Our target is the beta-lactamase inhibitor (BLIP) from Gallaecimonas.

Target sequence: MKRWILPFALMAALAGCSKVTLENYDKLSVGMKKADVEALLGKADSCGDAVLKAQSCQWKSGDKTITVQFLGDTVAVYSRAGF

Starting nanobody, numbered sequentially along the chain: EVQLVESGGGLVQPGGSLRLSCAASGRTSSLSAVGWFRQAPGQEREFVALIILSNGRTDYSDSAKGRFTISRDNAKNTVYLQMNSLKPEDTGVYFCAAVRLGSVIEGYWGQGTQVTVSS

Backbone model:
């Protein structure tokens, strides 16, 4: 029974394998490099236009959103919604 | 609302120095960064320098590195650009800019101050 669910659990794990999670959100910190954020969360789903080397990017999964605002290439502010 | 007022521009010979000031007023306590851009006639505004207000980190364009220094005073309402070893290609209007991070990123610009480097 449980071994036969493994392919189904793998499909559910892939569907739930979005990197937009509370666990990954809790790993964010101010000063973190943008490259390290993308290693953690994947490529951003969207980024706004840069203003004075500031940029806001979002990662989304369903209703969950992580927003990170960068100054230069480092995290300045981050937030979450929908968790 | 943030207002930015530049001063300190002028005419200077090549090799000379100028110190630009940017006085910020209004809701300044939540600003995230302040910086300088410049614009020569017929050119787009180009980045010169910025300072991150939370930690004092600075960044410079390649043309500014080694010659220009951005700094702020302890009151955090004035940002300076010390420009040394000035060249004719540094001629342009220098704009102070400030950014506030938030639900949207807000940018503010001063009216600019003219810098002319002429032999």
């Amino acid at each position: 029974m449980k071994r036969w669910i493994l392919p189904f659990a793998l499909m559910a794990a892939l569907a739930g394998c979005s990197k937009v999670t509370l666990e990954n959100y809790d790993k964010l910190s101010v000063g973190m490099k943008k490259a390290d954020v993308e290693a953690l969360l994947g490529k951003a789903d969207s980024c706004g236009d840069a203003v004075l080397k500031a940029q806001s990017c979002q990662w989304k999964s369903g209703d969950k959103t992580i927003t990170v605002q960068f100054l230069g290439d480092t995290v300045a502010v981050y937030s979450r919604a929908g968790f | 609302e943030v207002q930015l007022v530049e001063s300190g521009g002028g005419l200077v010979q090549p090799g000379g120095s100028l110190r630009l000031s940017c006085a910020a007023s209004g809701r300044t306590s939540s600003l995230s960064a302040v910086g300088w851009f410049r614009q020569a006639p017929g050119q787009e505004r180009e980045f010169v320098a910025l300072i991150i207000l939370s930690n004092g980190r600075t960044d410079y364009s390649d043309s500014a590195k080694g010659r220009f220094t951005i700094s702020r005073d302890n009151a955090k309402n004035t940002v300076y650009l010390q420009m040394n070893s000035l060249k004719p290609e540094d001629t342009g209007v220098y704009f102070c800019a400030a950014v506030r991070l938030g639900s949207v990123i807000e940018g503010y610009w001063g009216q600019g101050t003219q810098v002319t480097v002429s032999s």

Every structure and effect we discuss comes from a computed prediction of the interface, not from measurement.

We begin with L101Y, in the nanobody's CDR3. This variant is predicted to bind the target worse. In the template, meaning our best design so far, Leu101 rests against the target's Gln69 and Leu71. With tyrosine, the binder cannot be placed reliably, so we have no new contacts to read. A larger, rigid ring may fit poorly where leucine sat.

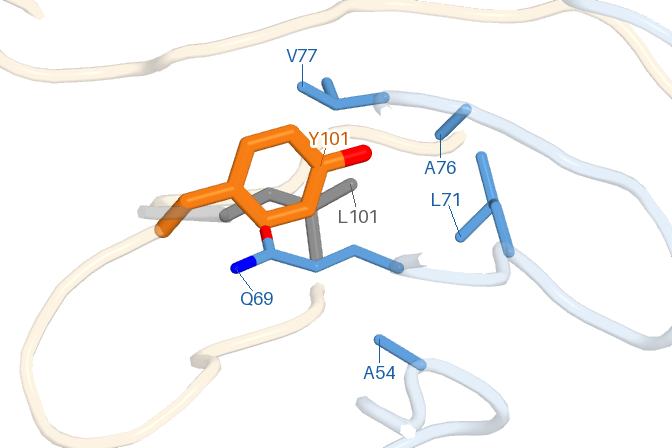
L101Y near the target's Gln69 and Leu71, with the old side chain gray, the new one orange and target residues blue. These views use one predicted model apiece and draw its polar contacts as dashes; the description keeps to bonds found in a majority of the models.

Summary for A98W, also in CDR3: a predicted setback. The binder's Ala98 only grazes the target's Leu52, and the tryptophan design has no dependable binding position. Presumably there is too little room for such a large side chain.

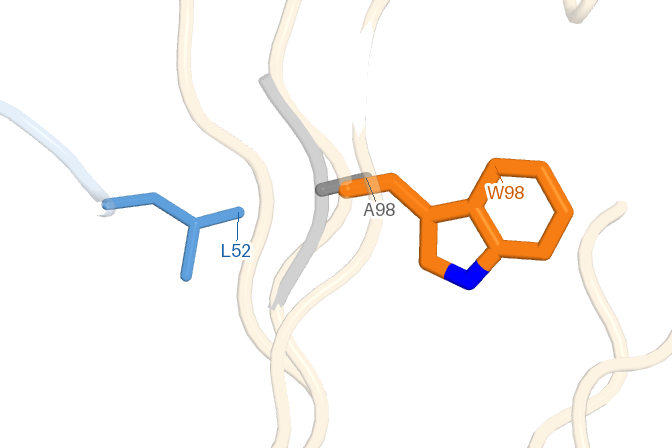
A98W laid onto the template's pose, beside the target's Leu52.

Our model estimates that S32N, L101G and G102P together diminish binding. In CDR1, Ser32 just brushes the target's Leu71, while in CDR3, Leu101 contacts Gln69 and Leu71, and Gly102 hydrogen-bonds to Gln69 through its backbone. The new complex is uncertain. Glycine removes a side chain and proline constrains the backbone, but this design cannot separate their effects.

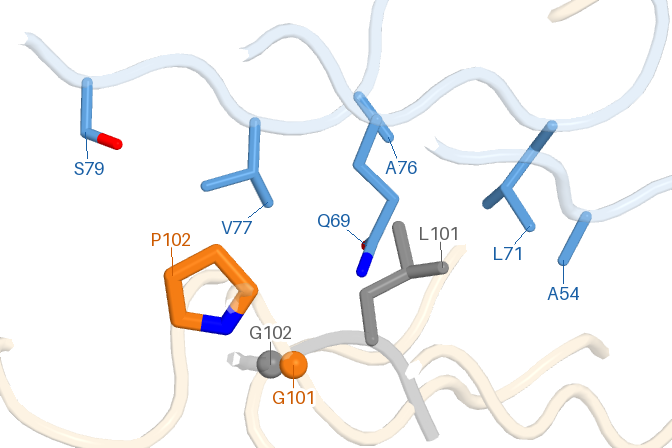
L101G and G102P near the target's Gln69, Leu71 and Val77.

The design with I52Y, I105V and G107K is expected to bind on par with the template. In CDR2, Tyr52 keeps isoleucine's contact with the target's Leu71 and adds a hydrogen bond to the Gly72 backbone. In CDR3, Ile105 lay across the target's Val51, Ala54, Gln55 and Ser56, whereas the shorter valine makes only faint contacts. Lys107 leans on Val51, which glycine hardly reached. Gains and losses may cancel, and we keep the template.

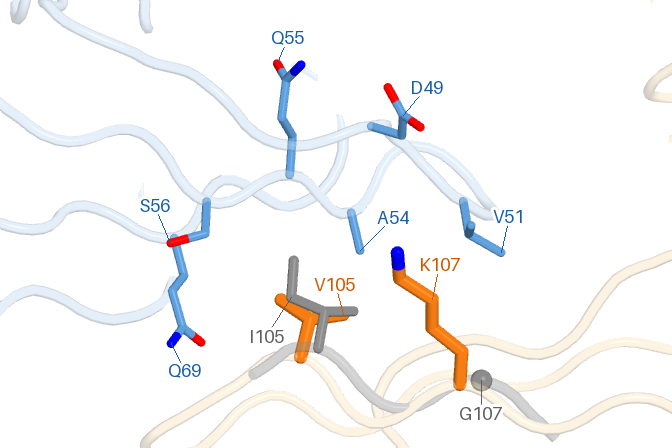
I105V and G107K near the target's Val51, Ala54, Gln55 and Ser56.

Note on G102L: predicted binding goes down. The binder's Gly102 offers a backbone hydrogen bond to the target's Gln69, and with leucine we get no trustworthy arrangement. That bond may depend on a close approach or a loop shape that suits glycine.

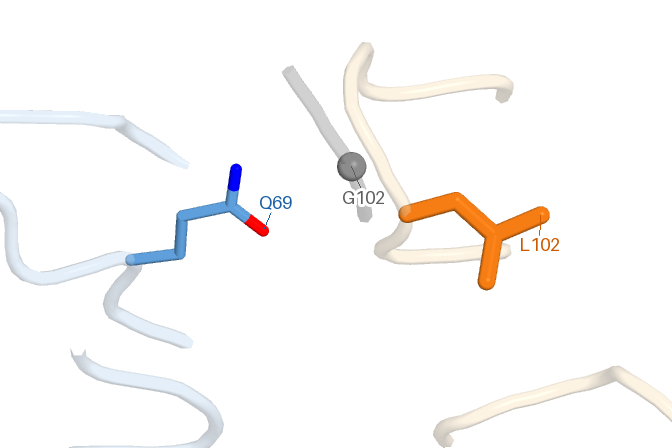
G102L beside the target's Gln69.

The variant with L101G alone is predicted to bind the target worse. Glycine has no side chain to lay against the target's Gln69 and Leu71, and the binder's position becomes unclear. With both a larger and a smaller residue faring worse, this site appears to need a particular fit.

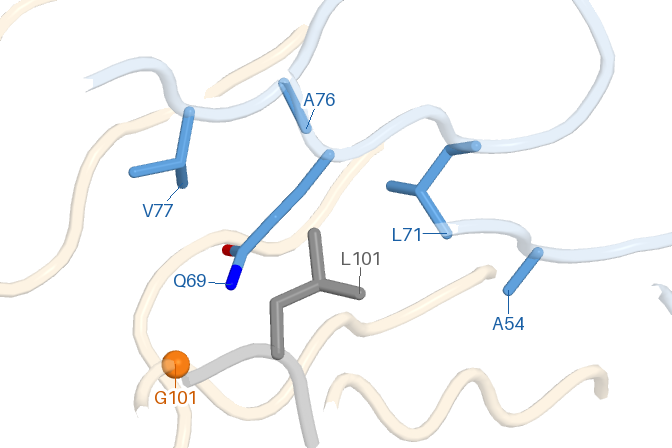
L101G near the target's Ala54, Gln69 and Leu71.

Summary for V99S: an expected setback. Val99, in CDR3, sits against the target's Leu52 and Ala54, both nonpolar. The serine design yields no convincing complex. A small hydroxyl-bearing side chain is likely a poor substitute for valine on this greasy surface.

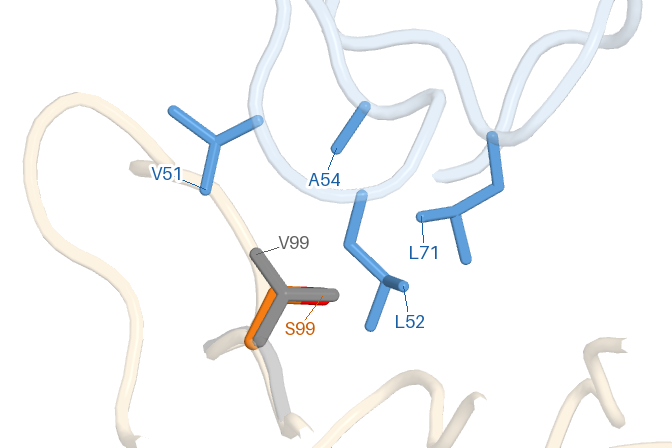
V99S laid onto the template's pose, near the target's Leu52 and Ala54.

Our model estimates that combining L50I, I105T and G107D weakens binding. In the template, Leu50 of CDR2 touches the target's Lys53, Ile105 covers Val51 and Ala54 through Ser56, and Gly107 skims Val51. The variant cannot be positioned with confidence. Bringing polar and charged groups toward Val51 could be costly, though we cannot single out one replacement.

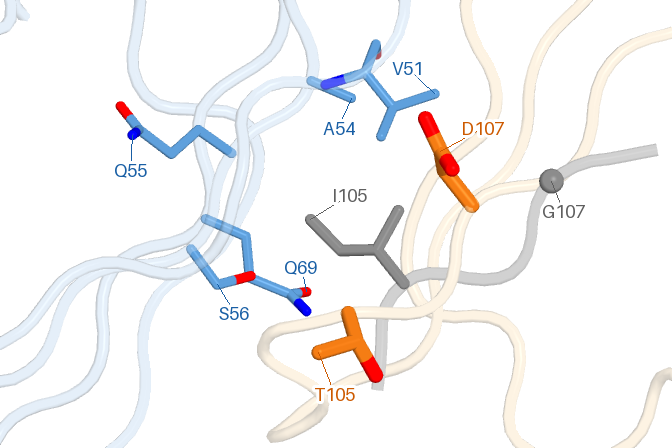
I105T and G107D near the target's Val51, Ala54, Gln55 and Ser56.

The A33F variant is predicted to show weaker binding than the template. Ala33, in CDR1, lies just within reach of the target's Leu52 and Leu71. Phenylalanine matches their chemistry, yet no reliable binding mode emerges, which suggests that the ring crowds the space.

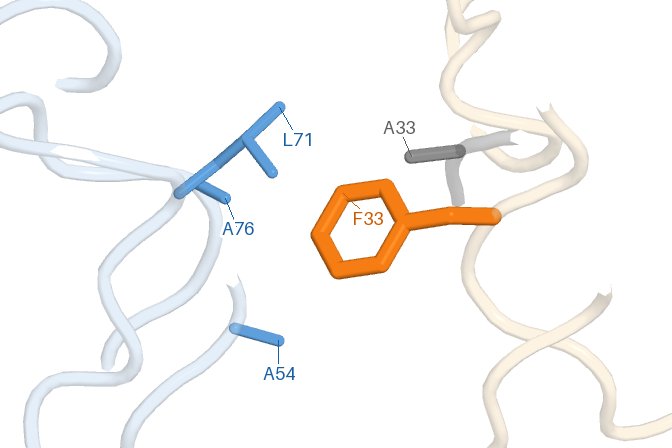
A33F near the target's Ala54, Leu71 and Ala76.

Note on G107A: predicted binding stays put. Where the binder's glycine grazed the target's Val51, alanine now meets Leu52, and the binder's Ala33 settles against Leu71. A methyl group seems to be tolerated without much benefit, so our template is still the starting nanobody.

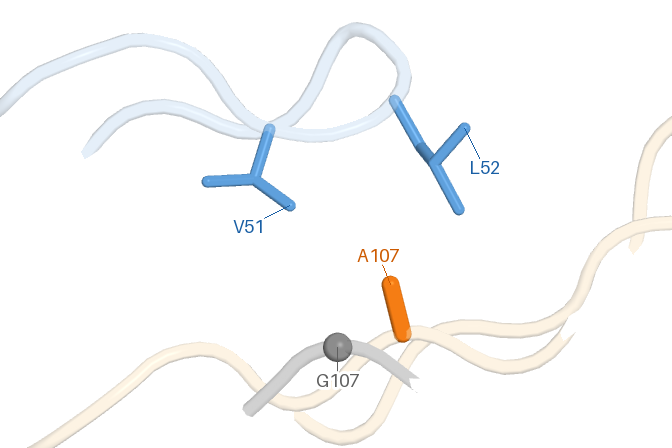
G107A beside the target's Val51 and Leu52.

The D59E variant is predicted to bind the target better. Asp59, in CDR2, formed a salt bridge with the target's Lys53. Glutamate gives that up, lies against Gly72 and Asp73, and hydrogen-bonds to the Asp73 backbone. The binder's Ala33 also gains contact with Leu71, and its Arg57 with Thr74.

There are potential costs, since Glu59 is near the negative charge of the target's Asp73, and Arg57 is near the positive charge of its Lys33. We can infer that the longer reach and new contacts outweigh them. This design becomes the template.

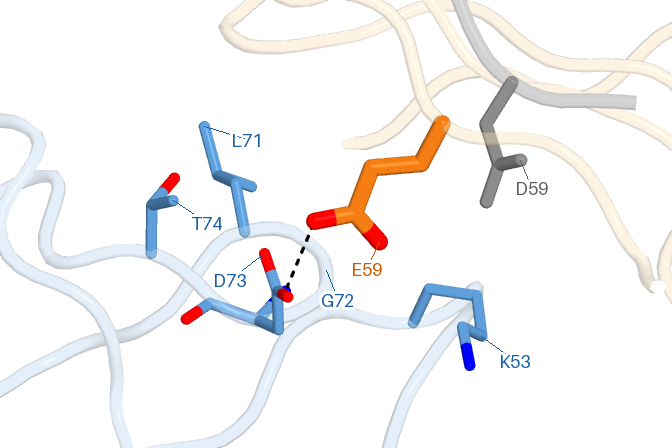
D59E near the target's Lys53, Gly72, Asp73 and Thr74.

Summary for R57K, A97F and V99F together: a large predicted setback. In the new template, Arg57 forms a salt bridge with the target's Asp73 and touches Thr74. Ala97 and Val99, in CDR3, both contact the target's Leu52. The variant has no credible placement. Two aromatic rings may overfill the space around Leu52, although the lysine could contribute too.

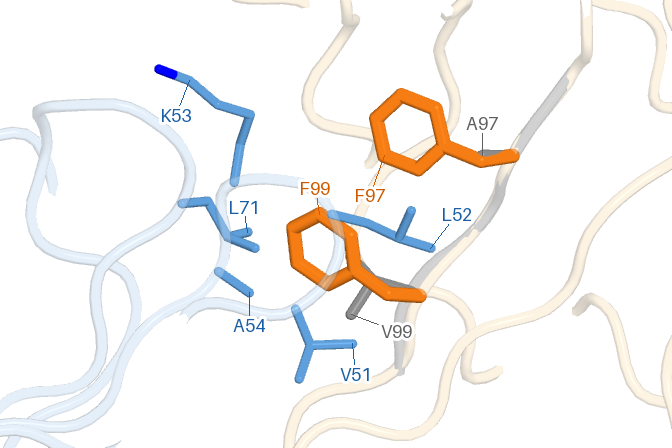
V99F and A97F laid onto the template's pose, near the target's Val51, Leu52 and Ala54.

Our model estimates that L101I diminishes binding. Isoleucine retains leucine's contacts with the target's Gln69 and Leu71 and adds Ala54 and Val77. Over in CDR2, however, Arg57 loses Thr74, and Glu59 loses both Gly72 and its hydrogen bond to Asp73. The change in branching may shift the binder enough that a local gain costs more elsewhere.

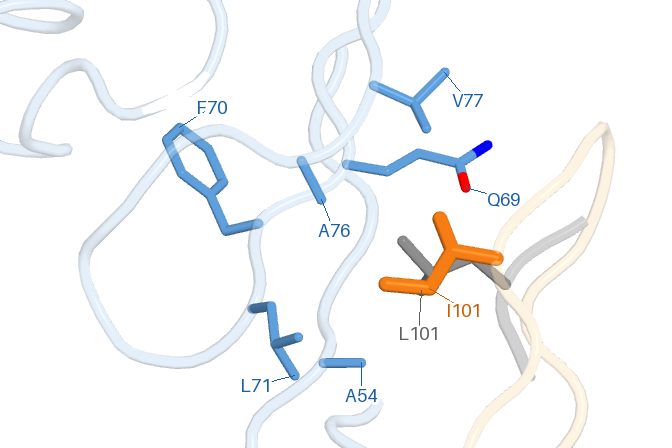
L101I among the target's Ala54, Gln69, Leu71 and Val77.

The design with L50W, I52L and A97S is expected to bind more weakly than the template. The binder's position 50 moves from the target's Lys53 to Leu71, while its position 52 leaves Leu71 and only brushes Val30 and Ala76. Ser97 hardly reaches the target's Leu52, which alanine contacted. The binder's Ala33 also loses Leu71, and its framework Phe47 loses Lys53. These scattered losses plausibly exceed what the tryptophan adds.

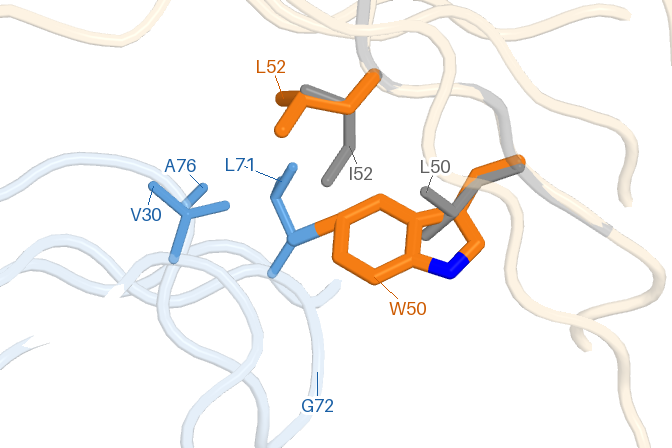
L50W and I52L near the target's Val30, Leu71, Gly72 and Ala76, with the template laid onto the new pose.

Note on S32N alone: predicted binding holds steady. Serine and asparagine both make only glancing contact with the target's Leu71, so this CDR1 position seems peripheral. We leave the template as it is.

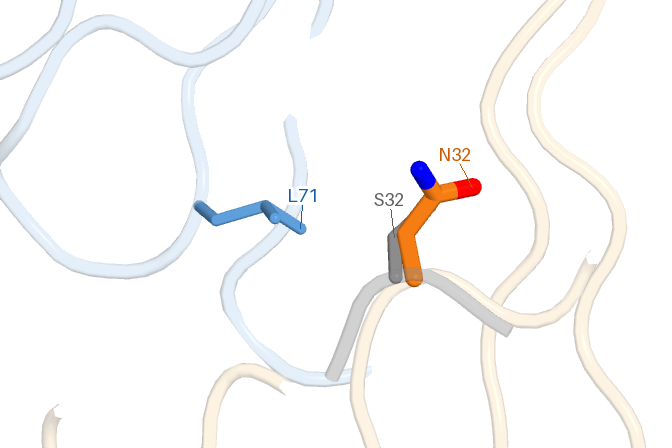
S32N beside the target's Leu71.

The variant combining S32N, L50E and G107S is predicted to bind the target worse. Asn32 and Ser107 remain at the margins. Leu50 rested on the target's Lys53, but glutamate only skims that residue and its neighbors, with no salt bridge. Again Arg57 loses Thr74, and Glu59 loses Gly72 and its bond to Asp73. Since S32N was neutral alone, suspicion falls on the other two replacements, perhaps on placing a charge near the target's leucines.

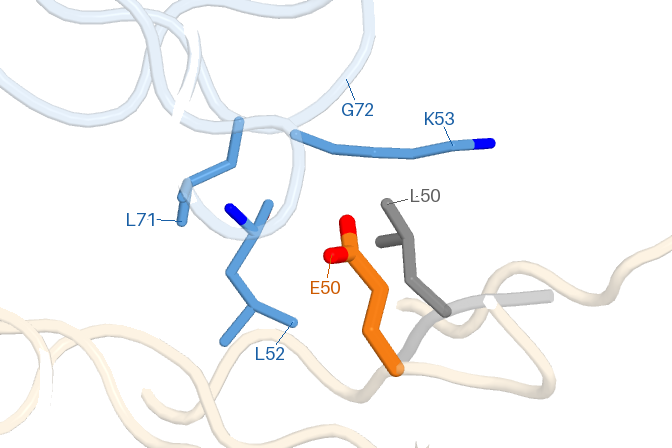
L50E among the target's Leu52, Lys53, Leu71 and Gly72.

Summary for G107Y: a modelled setback. Glycine scarcely reached the target's Val51 and Leu52, whereas tyrosine lies against both, touches Ala54 and hydrogen-bonds to the Val51 backbone. Yet the Arg57 contact with Thr74 and the Glu59 hydrogen bond to Asp73 disappear once more. The ring may tip the binder away from the loop its CDR2 was holding.

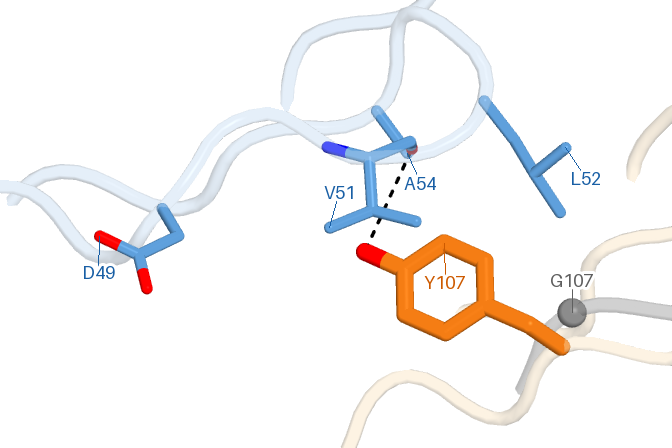
G107Y near the target's Val51, Leu52 and Ala54.

Our model estimates that I52T, R57N and A97V together boost binding. The binder's Thr52 keeps the contact with the target's Leu71, and Leu50 moves from Lys53 to join it. Asn57 hydrogen-bonds to Thr74, giving up arginine's salt bridge with Asp73 but also removing the positive charge near Lys33. Val97 meets the target's Leu52, as alanine did, while Val99 loses Ala54.

Relief of repulsion and a slightly fuller fit at Leu52 are both plausible reasons, but no design isolates either. All three replacements join D59E in the template.

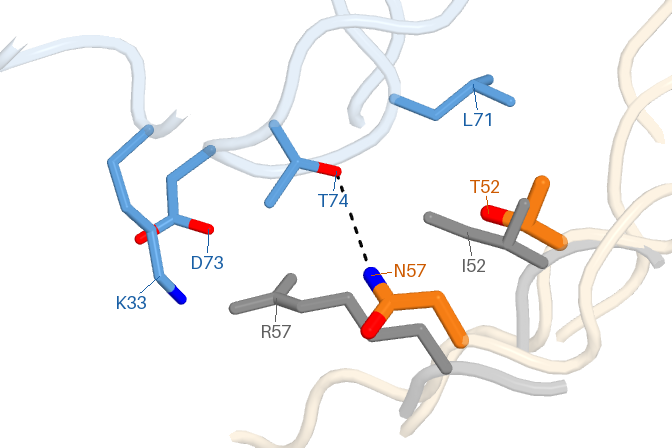
R57N and I52T near the target's Lys33, Leu71, Asp73 and Thr74.

The E106T variant is predicted to show stronger binding than the template. At this CDR3 position, glutamate and threonine alike make only the faintest contact with the target's Val51, so the contacts do not explain the gain. We carry the replacement forward.

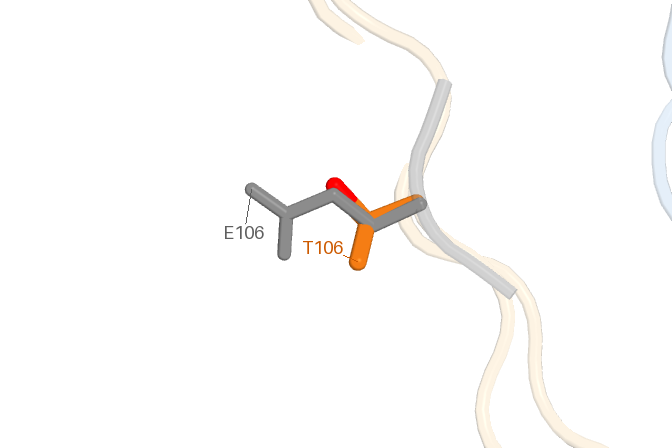
E106T, with no target residue close enough to be drawn.

That gives us the best design overall, carrying I52T, R57N, D59E, A97V and E106T. Its predicted binding is far better than the starting nanobody's, although confidence in the modelled interface is only moderate.

Final sequence: EVQLVESGGGLVQPGGSLRLSCAASGRTSSLSAVGWFRQAPGQEREFVALITLSNGNTEYSDSAKGRFTISRDNAKNTVYLQMNSLKPEDTGVYFCVAVRLGSVITGYWGQGTQVTVSS

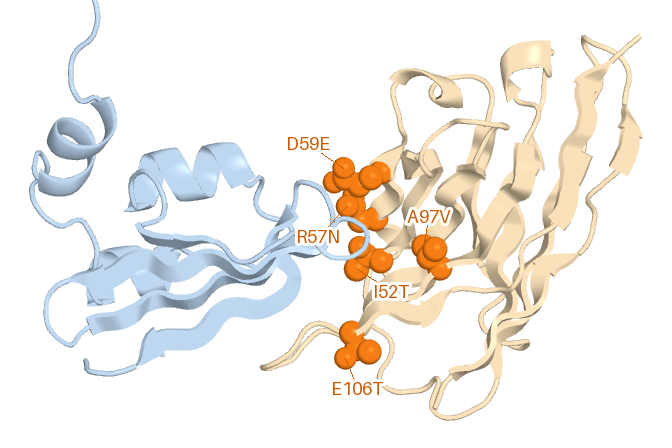
The final complex, with the target pale blue, the binder pale orange and side chains that differ from the start as orange spheres.

So what does this target want? The predictions favor well-fitted nonpolar cover for two of its leucines. The target's Leu52 is met by the binder's Val97 and Val99, along with framework Phe37 and Trp109. Its Leu71 is met by Ala33, Leu50, Thr52 and Leu101. At 101, leucine is preferred over tyrosine, glycine and even isoleucine. Next to it, Gly102 supplies a backbone hydrogen bond to the target's Gln69, while Ile105 spans Val51, Ala54 and Gln55, and framework Phe47 rests on Lys53.

For the target's loop from Gly72 to Thr74, the predictions favor polar side chains of the right reach: glutamate at 59 for the Asp73 backbone and, as part of a group of replacements, asparagine at 57 for Thr74. Neither of the earlier salt bridges is needed in the best design. Threonine is favored over glutamate at 106, for reasons we cannot see.

The predictions argue against large rings at the binder's positions 33, 98 and 107, against serine at 99, and against leucine at 102. They also discourage extra CDR3 contact that comes at the expense of CDR2's hold on that target loop.